The target is the archaeal ribonuclease VapC.

Target sequence: MKCLDTTFLIDIVENPDEVRAVSEELERHGEVLATTAFNVYEALLGVHSIRDRSQRTKLLDLYSRVLARLVLLPVSVEDATKAAELGGELRRRGHDVGADSLTAAVAIRTGADGVVTRNVAHFERLRELAGLEVVPY

Starting binder: SEALREEARELLGPEGAKVFNAYLDAIEEELKEKSKGLSKEEKKELKKRFEKRAKKALEIYRKYPELISGALALAAQ

Modelled complex:
């Protein structure tokens, strides 16, 4: 199972050419694709901020079709605690990965093999600290 | 497949099977879309990949029961 971060989730819907090659490779291996409830929130927050109702409705429909094809991972208090531990350790080392520590914590708890992301710099820090693999695109 | 839906009923119970069947319906629709224009052999190979993906997803739902509870809460809105 591979966990999609917010960058990949947005690009599946809004920039499909950018993710075609990695998406085809994941399909070829029969990968289960997942994302977290937090990453869903981040992606949909941007869509709900769109002022044009017609455009907003069209994008919500596209996201709904994509999300139905994913395993949706809840965010627990345990995940929040682990994310704070990972993020806090990285801050002591002079690095700030923001909320990407939360995506990492959920991915680790649910046994994901890695995170598919455009934000390689943040997830490389999380790989070094916690062994979570990174799938760049 | 109907066999995988039966297994979901046994492993997840009636509400868990409802969640898994919704997921399975969505990826079966994806299979139909991606099968357009493929040869008979290409369709057979693509179907095998999707069946592998579906079996893996069933095991994930079985292992993490909280996935079922969250999906049921969302559907109730």
């Amino acid at each position: 199972m591979k966990c999609l971060d917010t960058t990949f989730l947005i690009d599946i819907v809004e920039n499909p050419d950018e993710v075609r090659a990695v998406s085809e490779e994941l399909e070829r291996h029969g990968e289960v694709l997942a994302t977290t409830a937090f990453n869903v929130y981040e992606a949909l927050l941007g869509v709900h901020s769109i002022r044009d109702r017609s455009q907003r409705t069209k994008l919500l429909d596209l996201y709904s079709r994509v999300l139905a094809r994913l395993v949706l991972l809840p965010v627990s208090v345990e995940d929040a605690t682990k994310a704070a531990e990972l993020g806090g350790e990285l801050r002591r080392r002079g690095h700030d990965v923001g909320a990407d520590s939360l995506t990492a914590a959920v991915a680790i708890r649910t046994g994901a093999d890695g995170v598919v992301t455009r934000n390689v710099a943040h997830f490389e820090r999380l790989r070094e600290l916690a062994g979570l693999e990174v799938v760049p695109y | 497949s109907e066999a995988l839906r039966e297994e979901a009923r046994e492993l997840l119970g009636p509400e868990g099977a409802k969640v898994f069947n919704a997921y399975l319906d969505a990826i079966e629709e994806e299979l139909k879309e991606k099968s357009k224009g493929l040869s008979k052999e290409e369709k057979k190979e693509l179907k095998k990949r999707f069946e592998k993906r579906a079996k893996k997803a069933l095991e994930i739902y079985r292992k993490y029961p909280e996935l079922i509870s969250g999906a049921l809460a969302l559907a109730a809105q």

Every structure and every effect on binding described here comes from computation, not experiment.

The starting binder is the first reference, and the first variant is E33V+R49Q+F50L. Binder E33 forms salt bridges with target R65 and R69, R49 rests on target R28, and F50 grazes target E27. Probably, these changes leave the binder holding the target far less tightly. V33 and L50 make no steady contact, Q49 hydrogen-bonds to the target's G30 backbone, and binder R53 loses its bond to the target's R69 backbone. These losses may add up.

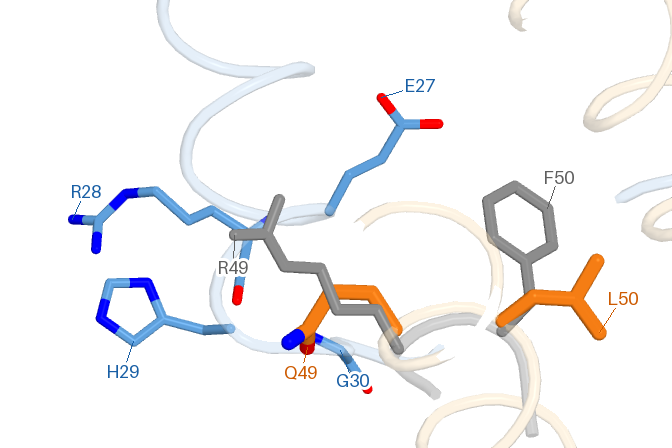
R49Q and F50L near target E27, R28, H29 and G30, with old side chains gray, new ones orange and target residues blue. Each close-up shows one of several predicted models, with close polar atoms joined by dashes; the text goes by what most predictions agree on, which may be fewer bonds.

E33N+K52A+Y61E replaces the same glutamate, along with K52, which brushes target H29, and Y61, which lies against target V71. With these changes, the binder is expected to bind much less strongly. None of the new residues keeps a steady contact, and binder R53 and Y64 lose hydrogen bonds to the target's backbone. A charged glutamate is plausibly a poor substitute for a ring beside valine.

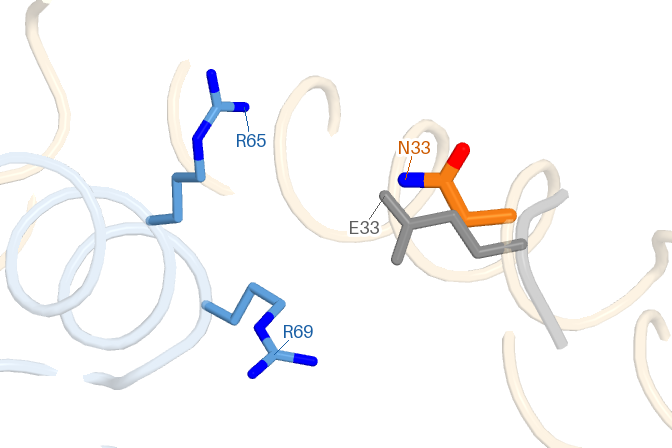
E33N beside target R65 and R69.

E30D shortens a binder side chain that leans on target R69 and sits near the like charge of target E27. On this prediction, it would make binding weaker. D30 keeps the packing, escapes the like charge and gains a salt bridge to R69, so the contacts do not explain the result. Aspartate's lower helix propensity might contribute.

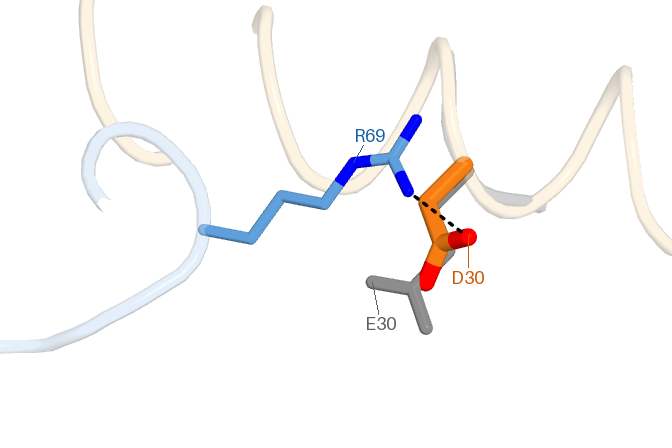
E30D beside target R69.

Y64R changes a binder loop residue that touches target T110 and hydrogen-bonds to its backbone. Per the model, binding moves upward, and this variant becomes the reference. R64 keeps both contacts and adds a bond to the target's R109 backbone, while binder F50 settles against target E27. Arginine's reach and multiple hydrogen-bond donors likely suit the backbone carbonyls at this target helix end.

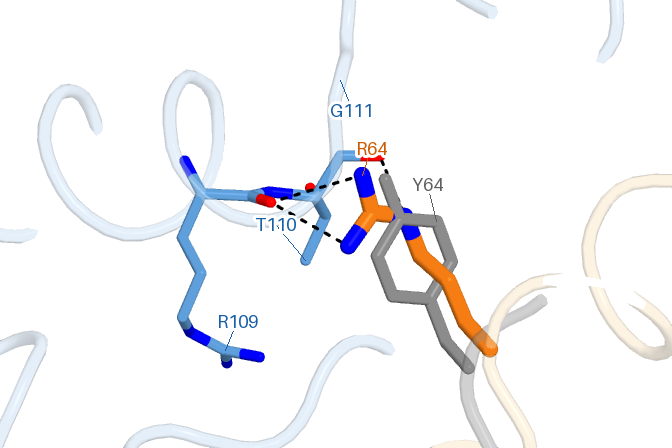
Y64R with target R109, T110 and G111.

Next comes K18I+K52I+K56R+L74F. Binder K18 has no steady contact, K52 skims target H29 and G30, K56 rests on target V32, and L74 meets target L72. The set probably tightens binding, and it is carried forward. R56 trades the V32 contact for hydrogen bonds to the target's H29 and G30 backbone, and F74 spreads across target L67, A68 and L72. Both are plausible contributors, since the isoleucines hardly reach the target, but neither is tested alone.

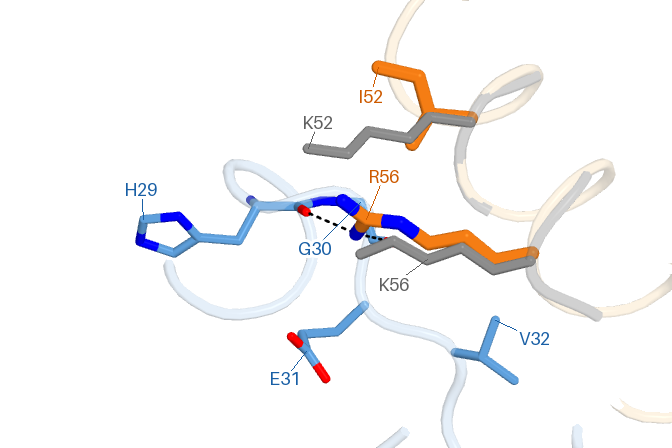
K56R and K52I by target H29, G30, E31 and V32.

In I27M+E29L+E30D+A57F, the original binder residues I27 and E30 lie against target R69, E29 grazes target R65 and R69, and A57 touches target V32. Changed this way, the binder is predicted to bind far less strongly. F57 reaches target V32, L70 and V71, but binder Y23 loses target L70, E33 its bridge to target R69, and L46 target E27. The ring may crowd its neighbours, and E30D is already unfavorable alone.

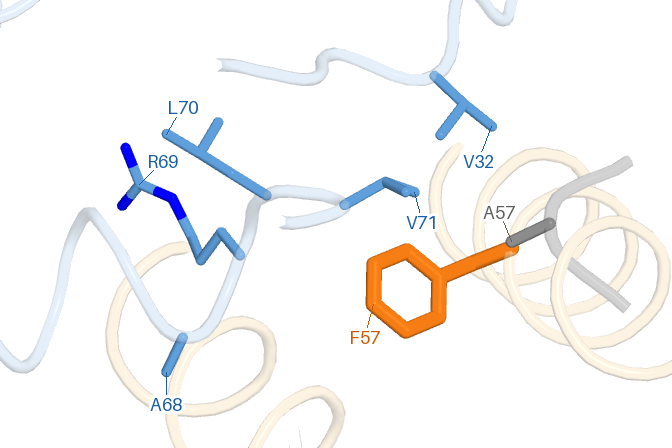
A57F among target V32, A68, R69, L70 and V71.

K34M+R56E+E66S+L67Q alters binder K34, which pairs with target E27, and R56, which bonds to the target's H29 and G30 backbone. E66 brushes target P74 and R109, and L67 covers target L73 and P74. The prediction is much weaker binding. M34 shifts to target E24, E56 moves to target M1 and V32, S66 loses contact, and Q67 retains only P74. Giving up a charge pair, backbone bonds and nonpolar packing together likely accounts for the drop.

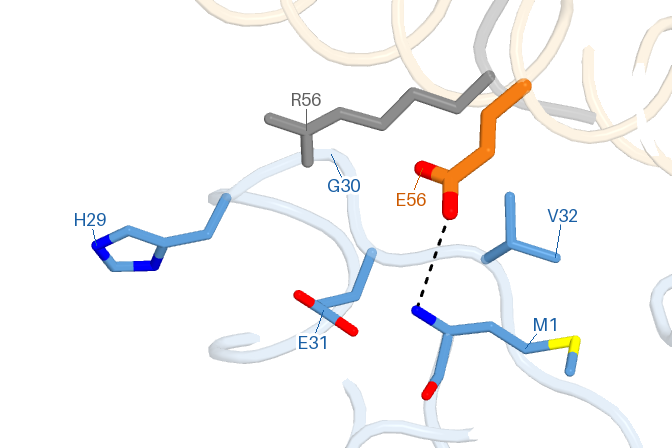
R56E near target M1, H29, G30, E31 and V32.

L46F+R56K+I60L+E66L revisits binder R56 and E66, and also changes L46, on target E27, and I60, on target M1 and V32. Modelled binding moves downward from the reference. F46 keeps E27, K56 keeps the backbone bonds and adds V32, and L66 only skims target P74. L60 exchanges V32 for target V71, hinting that isoleucine's shape fits this spot better.

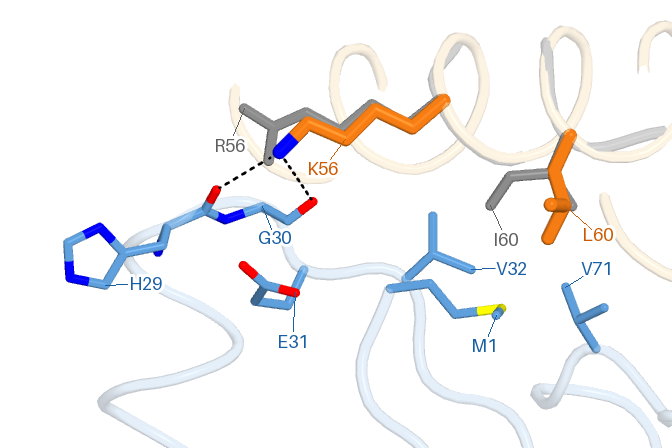
R56K and I60L with target M1, H29, G30, V32 and V71.

E15A+R56K+I60H+F74A replaces binder E15, which has no steady contact, together with R56 at the target's H29 and G30, I60 on its M1 and V32, and F74 on its L67, A68 and L72. This probably loosens binding. K56 bonds to H29 alone and touches V32, H60 retains only M1, and A74 loses all steady contact. Reduced nonpolar coverage is a likely cause.

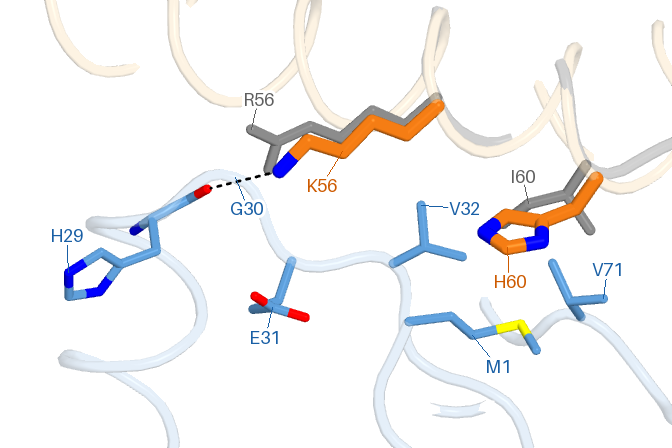
R56K and I60H with target M1, H29, G30, V32 and V71.

A22V+E30R+L67M+F74R changes binder A22, barely in reach of target A68, and E30, on target R69, plus the nonpolar contacts L67 and F74. The binder is expected to bind far less strongly. The model cannot place this variant with confidence, so its contacts are unknown. Arginines beside target R69 and on a nonpolar patch could be to blame.

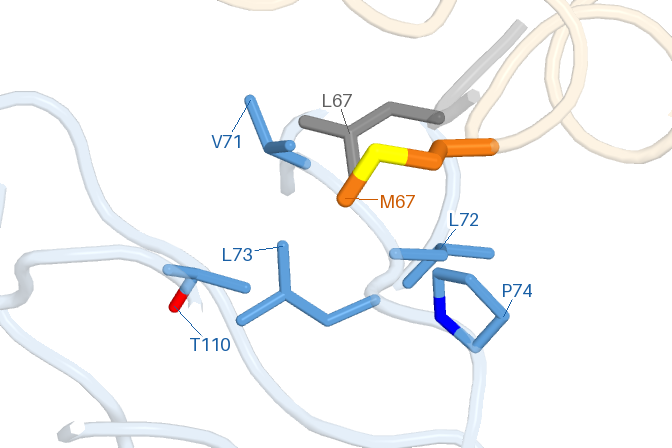
L67M near target V71, L72, L73, P74 and T110.

In A22F+S69P+A76Q, only binder A22 starts with any hold on the target, a slight touch on A68. On this prediction, binding would be stronger, and the variant becomes the reference. F22 sits against A68, while P69 and Q76 make no steady contact. The ring may fill space that alanine leaves empty, though the other two changes could act through the binder's shape.

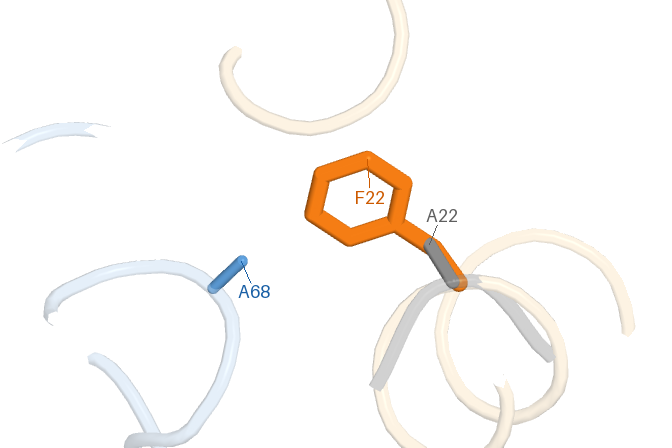
A22F beside target A68.

A26L enlarges a binder residue tucked against target A68 and R69. Per the model, binding falls sharply. L26 keeps only A68, and neighbouring binder I27 also loses R69, although binder E29 gains a salt bridge to it. Leucine is probably too bulky for this close approach.

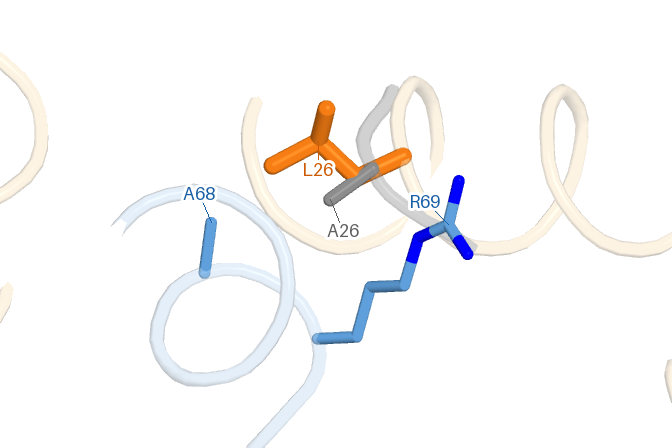
A26L beside target A68 and R69.

F50W+R56Q+Y61S replaces binder F50, on target E27, R56, bonded to the target's H29 and G30 backbone, and Y61, on target V71. It probably leaves binding much looser. W50 and S61 have no steady contact, and Q56 only grazes the target. Binder F22 also leaves target A68, and R64 leaves target T110, suggesting that the whole interface shifts.

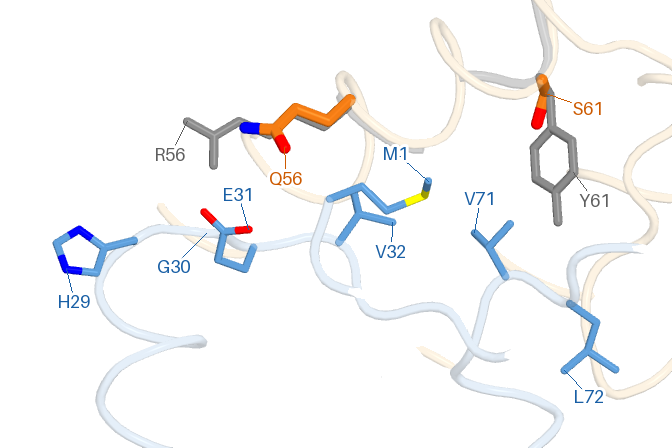
R56Q and Y61S near target M1, H29, G30, V32, V71 and L72.

E30F+E33Y+L46K+R56K changes binder E30, between target R69 and E27, E33, paired with target R65 and R69, L46, on target E27, and R56 again. This binder is predicted to bind about as strongly, and the reference stays. F30 lies on R69 without a repelling charge, and K56 keeps the backbone bonds. Y33 loses the salt bridges, K46 barely meets E27, and binder K34 loses its bridge to E27. Gains may offset losses, but E33's bridges appear dispensable in this setting.

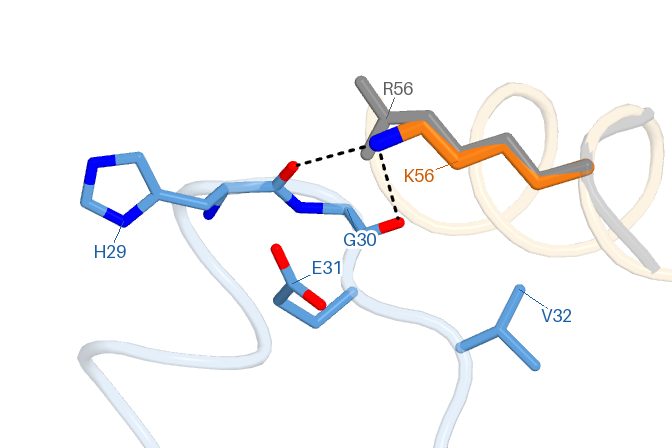
R56K with target H29, G30, E31 and V32.

R56N+I60V+F74M trims the binder side chains facing the target's H29 and G30, its M1 and V32, and its L67, A68 and L72, respectively. The prediction is weaker binding. N56 retains only G30, V60 only M1, and M74 only L72. The smaller residues likely cannot span their sites.

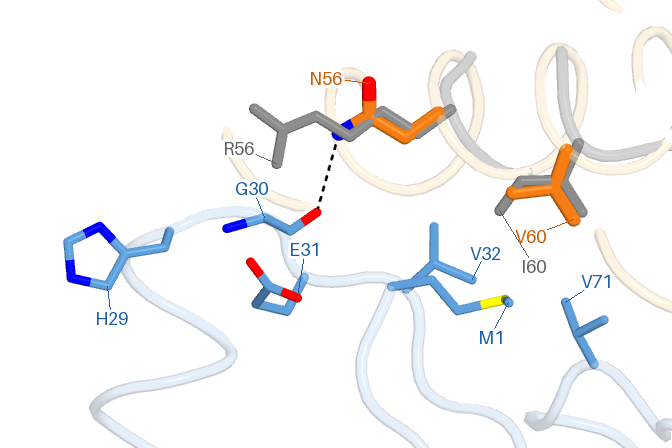
R56N and I60V near target M1, H29, G30, V32 and V71.

E7Q+E15D+E41K+K47E changes binder residues that have no steady target contact. Modelled binding moves neither up nor down appreciably, and the reference stays. The replacements make no steady contact either, which probably explains the tolerance.

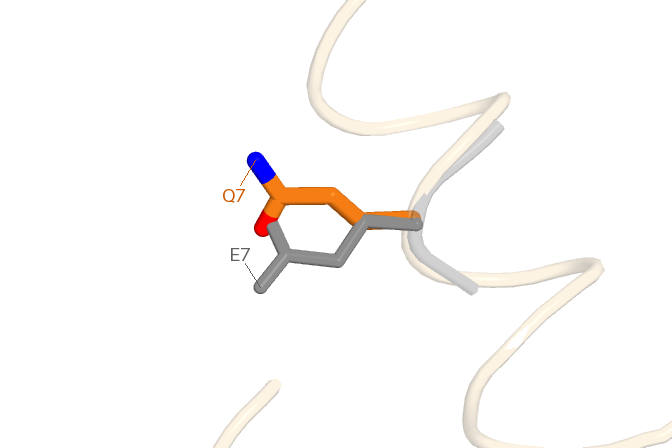
E7Q, with no target residue close enough to be drawn.

The best design carries K18I+A22F+K52I+K56R+Y64R+S69P+L74F+A76Q. It has a confidently modelled interface and is predicted to bind far more strongly than the starting binder.

Final binder: SEALREEARELLGPEGAIVFNFYLDAIEEELKEKSKGLSKEEKKELKKRFEIRAKRALEIYRKRPELIPGALAFAQQ

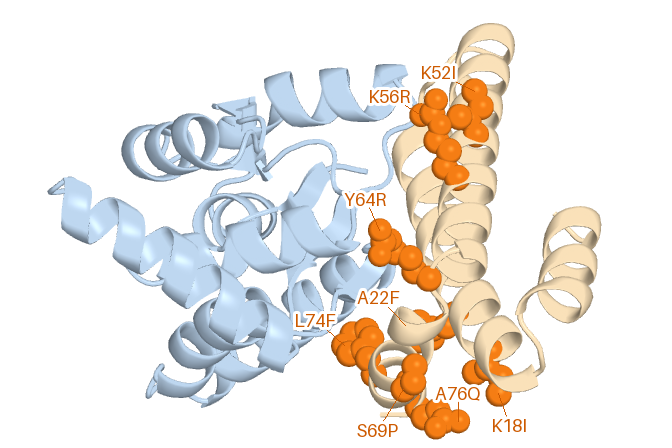
The final complex, with the target pale blue, the binder pale orange and side chains that differ from the start as orange spheres.

The predictions favor a binder that covers the target's nonpolar surface and hydrogen-bonds to its exposed backbone. Arginine at binder position 64 suits the backbone of target R109 and T110, and is the only gain traced to a single change. A long, positive side chain at 56 suits the backbone of target H29 and G30, while binder R53 bonds to that of target R69.

For packing, the favored design has rings at binder 22 and 74 around target A68 and L72, Y23 against target R69 and L70, and Y61 on target V71. Binder I60 covers target M1 and V32, and L67 covers target L73 and P74. Binder K34, L46 and F50 surround target E27, and E33 pairs with target R65 and R69, although those charge pairs are not always needed.

The predictions argue most directly against leucine at binder 26 and aspartate at 30. Less certainly, since the changes come in groups, they disfavor bulk at 57, polar or reshaped side chains at 60, and loss of the ring at 61 or 74. An added salt bridge is no guarantee of stronger predicted binding.